The target is an EthD domain-containing protein, with this sequence: MASSTAPPRPDKIVCSVSLLKRNPAMTLEEFYHHWEHIHAPLVKPWAERFKFVSYLQVHTTEAHKGGEPIGPEAPGTFVLGEYDGVAVIEAPSFEVFAAAFKDEYYVNTIEPDEWRFVDKKVGVLRARGDSKKII

The starting design is a 78-residue minibinder: MEMEQETYVLKDDEDGKTIYVHIFRLTNTKTGETDYMLKIYLIGDDDFYRGFYEIDEEEYESLKKILVENGLKKLDEN

Predicted complex (target, then binder):
Amino acid sequence: MASSTAPPRPDKIVCSVSLLKRNPAMTLEEFYHHWEHIHAPLVKPWAERFKFVSYLQVHTTEAHKGGEPIGPEAPGTFVLGEYDGVAVIEAPSFEVFAAAFKDEYYVNTIEPDEWRFVDKKVGVLRARGDSKKII
Amino acid sequence: MEMEQETYVLKDDEDGKTIYVHIFRLTNTKTGETDYMLKIYLIGDDDFYRGFYEIDEEEYESLKKILVENGLKKLDEN
């Protein structure tokens, strides 16, 4: 009988959602290439070491920026067409996030690379919360 | 986009705290426009501070000297 080797998903998972604007010196094409193929490989070993649960990149490409409704919209619906990407990171706790962002590899390698492709001067729109998986 | 970064470090053995200072120049290779930044991290067991500040070219060049004069060690480029 084969047994599961995957660890169980933690009961409580927290989430950081960050909306990113590209560095204005980059085209959208350059931004997504750097984010997925240069930045993500730097992130991956650090994310594994700190036991992050998931790291999801949402590429809000030019085709998605039009604001076309996904379905019926409430009158107060806002479409954030000004953002070029969404980073969704899940971790077991915010203490894990705090430790990960103090790590010397993050500070000296990952964070500097963010300045290459993200417009950090205008800031990042961020939300944090509890992650509840329904399906 | 081109980035030139120098990292300076000071470890305070008594407090167990580490200060990282990044000075960097980010050049838009398409326009030649250049931004300079100073980033400071103070890291300890119970402490964490992170700040960044826009600086000009004169400040960028001066900091290379000032940081060493104040006891920080330059790290090799990563």
């Amino acid at each position: 009988m084969a047994s599961s080797t995957a660890p169980p998903r933690p009961d409580k998972i927290v989430c950081s959602v960050s909306l990113l604007k590209r560095n204005p010196a980059m085209t959208l094409e350059e931004f997504y290439h750097h984010w997925e193929h240069i930045h993500a490989p730097l992130v991956k070993p650090w994310a594994e070491r700190f036991k992050f649960v998931s790291y999801l990149q949402v590429h809000t490409t030019e085709a998605h920026k039009g604001g076309e409704p996904i379905g019926p919209e409430a009158p107060g619906t806002f479409v954030l067409g000004e953002y070029d990407g969404v980073a969704v990171i899940e971790a077991p706790s915010f203490e894990v996030f705090a430790a990960a962002f103090k790590d010397e590899y993050y500070v000296n390698t990952i964070e500097p690379d963010e300045w290459r492709f993200v417009d950090k001067k205008v800031g990042v729109l961020r939300a944090r919360g509890d992650s509840k998986k329904i399906i | 986009m081109e980035m030139e970064q120098e990292t300076y470090v000071l470890k305070d053995d008594e407090d167990g705290k580490t200060i990282y200072v990044h000075i960097f120049r980010l050049t838009n290779t398409k326009t030649g426009e250049t931004d300079y930044m100073l980033k400071i991290y103070l890291i300890g067991d119970d402490d964490f501070y992170r700040g960044f500040y826009e600086i000009d070219e004169e400040e960028y060049e001066s900091l290379k000297k000032i940081l060493v004069e104040n006891g920080l060690k330059k790290l090799d480029e990563n």

The binder lays a four-stranded sheet against a largely helical site. There the target offers nonpolar surface at V107, P112 and W115, among the polar side chains of K102, E104, N108, E111 and R116. Target A25 and K121, in loops, and E30, in a helix, extend the site.

Every structure and effect described here comes from a predictive model, and no binding has been measured. Each step alters the incumbent, the best design so far.

## Step 1: E54M

Binder E54, on strand 4, forms a salt bridge with target K121. Could E54M weaken the interaction?

Prediction: Yes, it likely weakens it greatly. The variant has no reliable placement on the target, perhaps because neutral methionine cannot pair with the lysine's charge. The starting design stays.

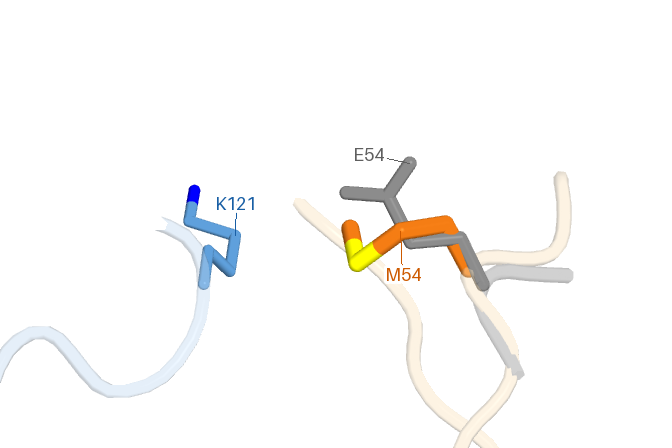
E54M beside target K121, with the old side chain gray, the new one orange and target residues blue. Each close-up shows one of several predicted models, with close polar atoms joined by dashes; only those that persist from model to model count as bonds in the text.

## Step 2: N28K

Binder N28, on strand 2, rests against target A25. Suppose we introduce N28K: what happens to binding?

Prediction: Binding is expected to decrease, so N28 stays. The new contacts are uncertain, but a long, charged lysine may be a poor neighbour for that small alanine.

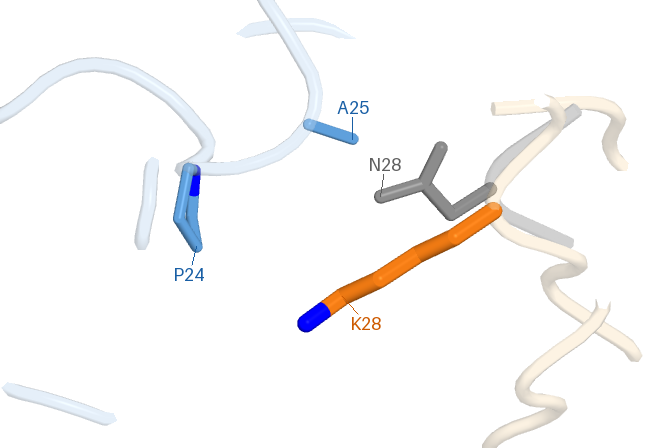
N28K, laid onto the incumbent's pose, near target P24 and A25.

## Step 3: M3A, Y20L, K30Q and K39N

Binder M3 touches target P112 and R116, while Y20 touches V107 and N108 and hydrogen-bonds to E104. Binder K30 and K39 form salt bridges with target E30 and E111 and also contact A25 and W115, respectively. Would you estimate that these four replacements improve, impair or maintain binding?

Prediction: They likely impair it severely, and none is kept. Shorter side chains and lost charges could both matter, but no single replacement can be blamed.

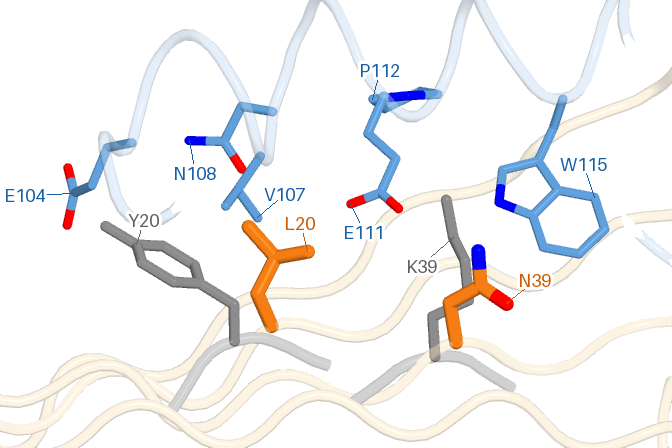
Y20L and K39N with target E104, V107, N108, E111, P112 and W115.

## Step 4: Y41F

Binder Y41, on strand 3, lies against target V107 and hydrogen-bonds to E111. Is the Y41F variant a stronger binder?

Prediction: No, it is modelled as weaker, and Y41 stays. Phenylalanine keeps the ring and lacks only the hydroxyl, which suggests that the bond to target E111 matters.

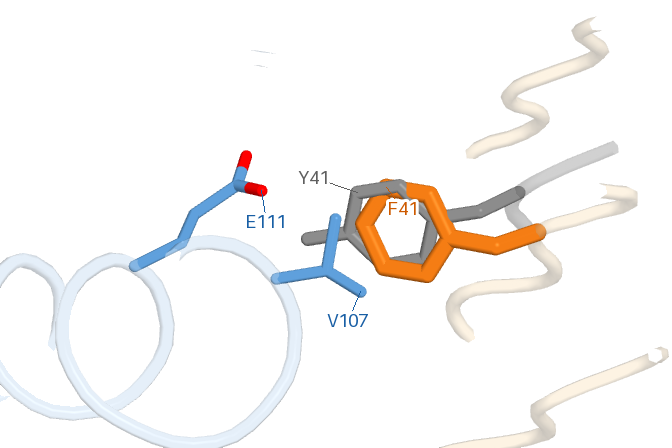
Y41F beside target V107 and E111.

## Step 5: M3E, Y20F, D47A and R50S

Binder M3 meets target P112 and R116, and Y20 meets E104, V107 and N108. Binder D47 and R50 only graze target K102 and Y106, respectively. Could these replacements together weaken the interaction?

Prediction: Yes, they likely weaken it sharply, and the set is dropped. No clear pose emerges. Losing the Y20 hydroxyl may contribute, but its effect cannot be separated from the changes in charge.

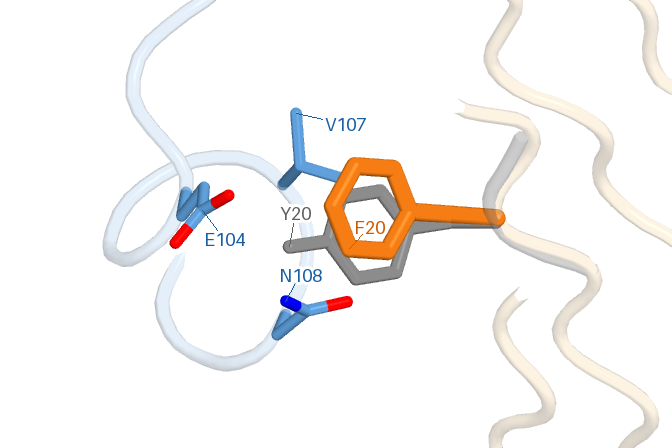
Y20F, superimposed on the incumbent's pose, with target E104, V107 and N108.

## Step 6: F48E

Binder F48, on strand 4, leans on target K102. What happens to binding if we introduce F48E?

Prediction: Computed binding falls steeply, so F48 stays. Glutamate might seem a natural partner for lysine, but lysine also has a long hydrocarbon stem, which the ring probably covers better.

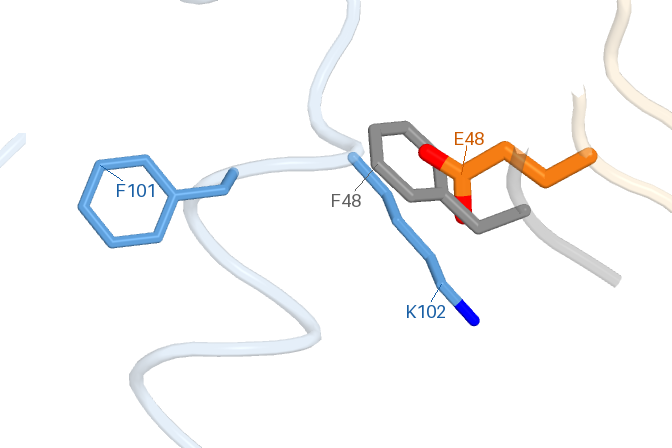
F48E beside target F101 and K102.

## Step 7: I43A

Binder I43, on strand 3, also presses against target K102. What is your estimate: does I43A improve, impair or maintain binding?

Prediction: It likely impairs it greatly, and I43 is retained. Alanine's lone methyl group presumably cannot fill the space that isoleucine occupies beside the lysine.

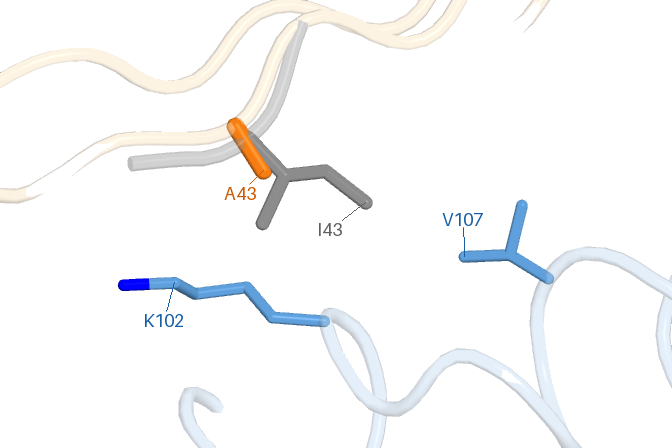
I43A, laid onto the incumbent's pose, with target K102 and V107.

## Step 8: Y20M, I43V, D47M and N78D

Binder Y20 contacts target E104, V107 and N108, and binder I43 contacts K102. In the binder's loops, D47 just brushes target K102 and N78 has no lasting contact. Is this combined variant a stronger binder?

Prediction: No, it is expected to be much weaker, and the starting design remains the incumbent. Removing a ring and trimming isoleucine may loosen the packing, though neither change is isolated here.

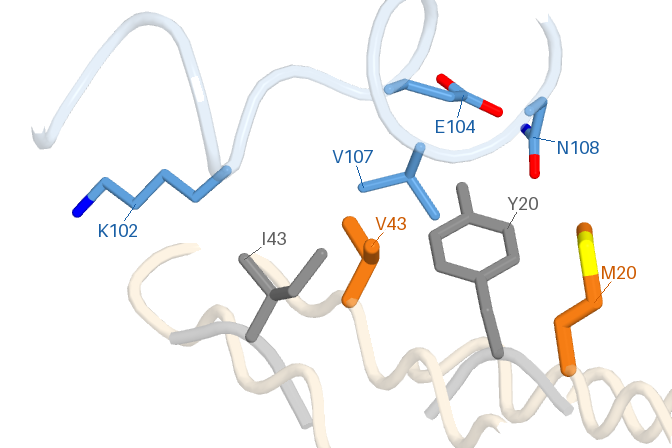
Y20M and I43V with target K102, E104, V107 and N108.

## Step 9: Y41E

Recall that binder Y41 touches target V107 and bonds to E111. Could Y41E weaken the interaction?

Prediction: Yes, it likely weakens it a great deal, and it is discarded. A plausible reason is that it removes the ring while bringing a negative charge near target E111.

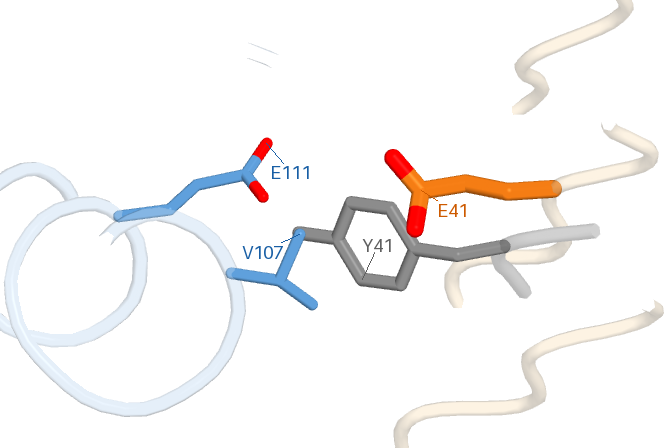
Y41E beside target V107 and E111.

## Step 10: M3Q

Binder M3, on strand 1, sits against target P112 and R116. Say we introduce M3Q: what happens to binding?

Prediction: Modelled binding increases, and this variant becomes the incumbent. Binder Q3 still lies against target R116 and now hydrogen-bonds to it through its own backbone. Binder Q5 gains a hydrogen bond to the backbone of target P112.

There are apparent costs. Binder E2 now touches the like-charged target E30, and binder Y20 and K30 lose their hydrogen bonds to target E104 and A25. The new bonds along strand 1 seem to outweigh these.

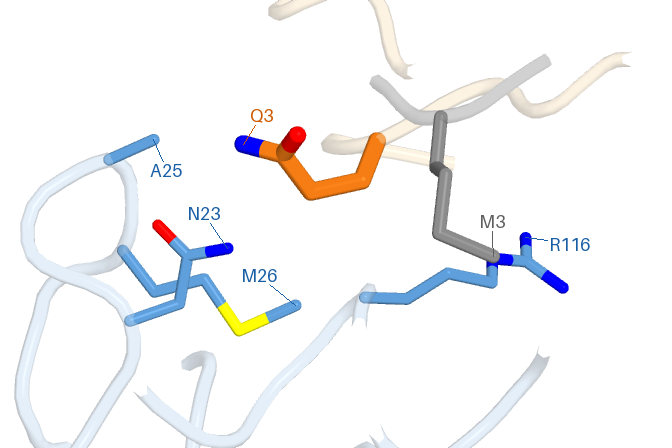
M3Q, with the old binder laid onto the new pose, near target N23, A25, M26 and R116.

## Step 11: K39Y

Binder K39, on strand 3, forms a salt bridge with target E111 and touches W115. Would you expect K39Y to improve, impair or maintain binding?

Prediction: It likely impairs it badly, so the M3Q design stays. With no dependable pose, we can only guess at the cause: the charge is gone, and a bulky, rigid ring may not fit beside target W115.

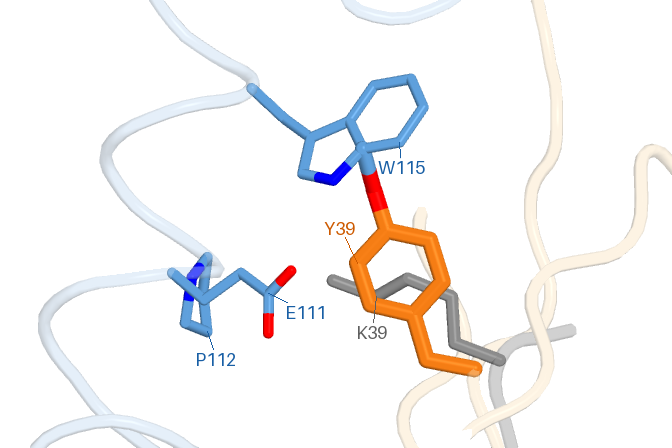
K39Y with target E111, P112 and W115.

## Step 12: Q5K, I19T, M37I and F52W

Binder Q5 bonds to the backbone of target P112 and touches R116, while binder I19 makes no steady contact. Binder M37 and F52 both lie against target W115, with M37 also reaching K121. Is the variant with all four replacements a stronger binder?

Prediction: Yes, it is computed to be stronger, and all four join M3Q in the incumbent. Binder K5 bonds to the backbone of target N108 and touches P112. Binder I37 keeps the contact with W115, W52 spans W115 and K121, and T19 still has no steady partner.

Elsewhere, binder Q3 gains a bond to the backbone of target P112, and binder H22 now touches that proline. Binder E2 leaves target E30, while binder K11 loses a salt bridge with target E104. A better fit around P112 and W115 may explain the gain, but the credit belongs to the set.

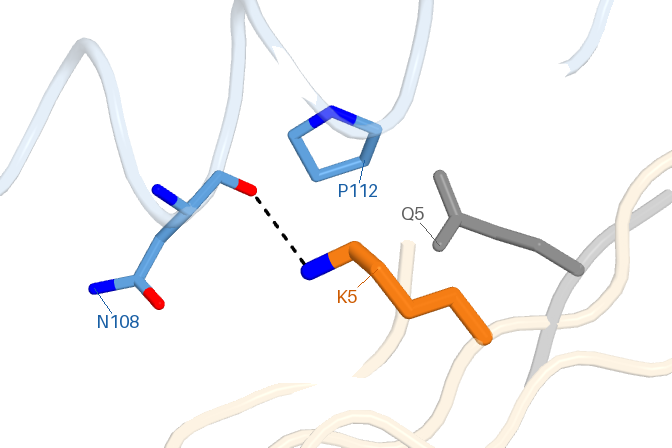
Q5K, with the old binder laid onto the new pose, beside target N108 and P112.

## Step 13: H22S

Binder H22, on strand 2, touches target V107 and P112 and hydrogen-bonds to N108. Could H22S weaken the interaction?

Prediction: Yes, it likely weakens it drastically, and H22 stays. Serine can form hydrogen bonds too, but it probably lacks the reach and packing surface of the histidine ring.

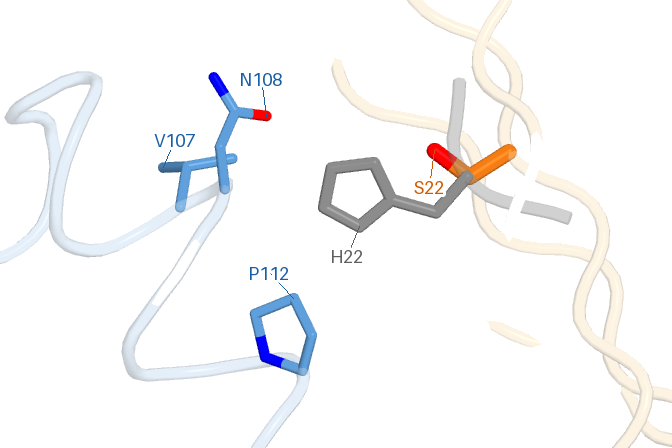
H22S with target V107, N108 and P112.

## Step 14: Y41Q

Binder Y41 still meets target V107 and bonds to E111. What happens to binding with Y41Q?

Prediction: Binding is expected to drop sharply, so Y41 stays. Glutamine is neutral, so charge repulsion cannot explain every loss at this position. Together with the phenylalanine and glutamate variants, it suggests that both ring and hydroxyl count.

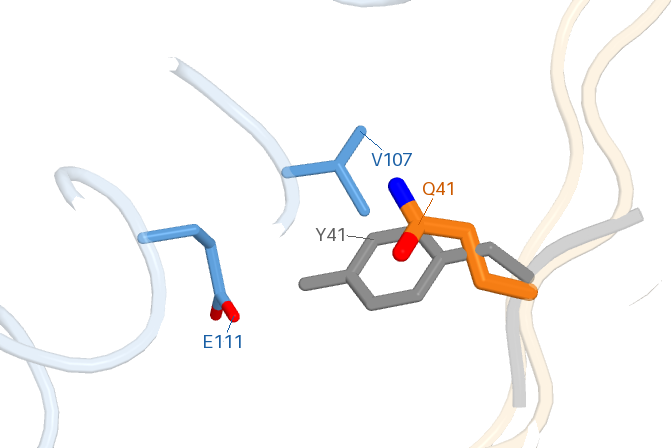
Y41Q, superimposed on the incumbent's pose, beside target V107 and E111.

## Step 15: Y20N

Binder Y20 now rests on target V107 and N108 without its earlier bond to E104. By your estimate, does Y20N improve, impair or maintain binding?

Prediction: It likely impairs it heavily, and the incumbent holds. The ring's packing appears valuable in itself, and a small amide probably cannot reproduce it.

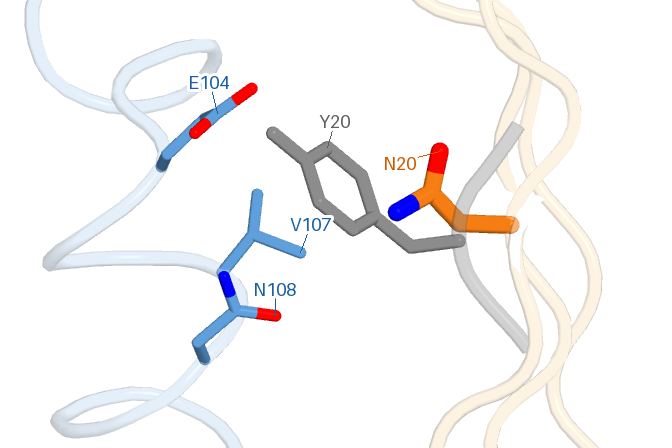
Y20N with target E104, V107 and N108.

## Step 16: K39L

Binder K39 retains its salt bridge with target E111 and its contact with W115. Is the K39L variant a stronger binder?

Prediction: Yes, it is modelled as stronger and becomes the incumbent. Binder L39 lies against target E111, without the salt bridge or the W115 contact, so the contacts alone do not explain the gain. The charge seems dispensable here, and leucine may fit a space too tight for tyrosine.

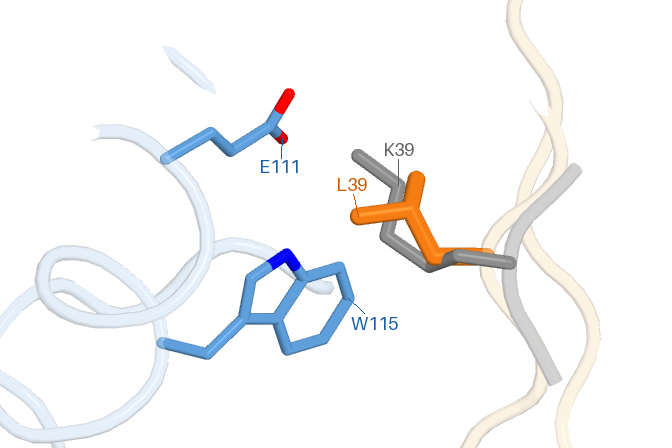
K39L beside target E111 and W115.

## What this target wants

The best design carries M3Q, Q5K, I19T, M37I, K39L and F52W. It is predicted to be far better than the start, with a confidently modelled interface.

Its sequence is: MEQEKETYVLKDDEDGKTTYVHIFRLTNTKTGETDYILLIYLIGDDDFYRGWYEIDEEEYESLKKILVENGLKKLDEN

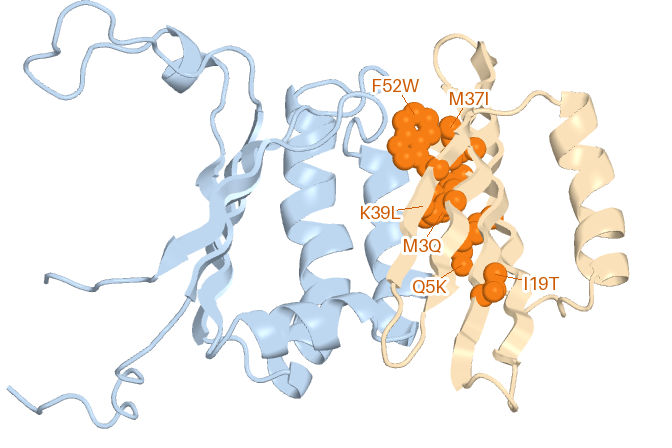
The final complex, with the target pale blue, the binder pale orange and side chains that differ from the start as orange spheres.

The predictions favor rings against target V107: tyrosine at binder position 20, histidine at 22, and tyrosine at 41, whose hydroxyl reaches target E111. They also favor substantial nonpolar side chains, binder I43 and F48, against target K102, and an acidic one, E54, opposite target K121. The two lysines thus appear to want different partners.

At binder position 3 the predictions prefer glutamine to methionine, and it ends up bonded to the backbone of target P112. At 39 they prefer leucine, and in the final model binder R50 supplies a salt bridge to target E111. Binder K5 near target N108, and I37 and W52 on target W115, are supported only as part of a group.

The predictions argue against shrinking binder positions 20, 22 or 43, giving up the ring or hydroxyl at 41, or removing the charge at 54. They also disfavor lysine at 28, tyrosine at 39 and glutamate at 48.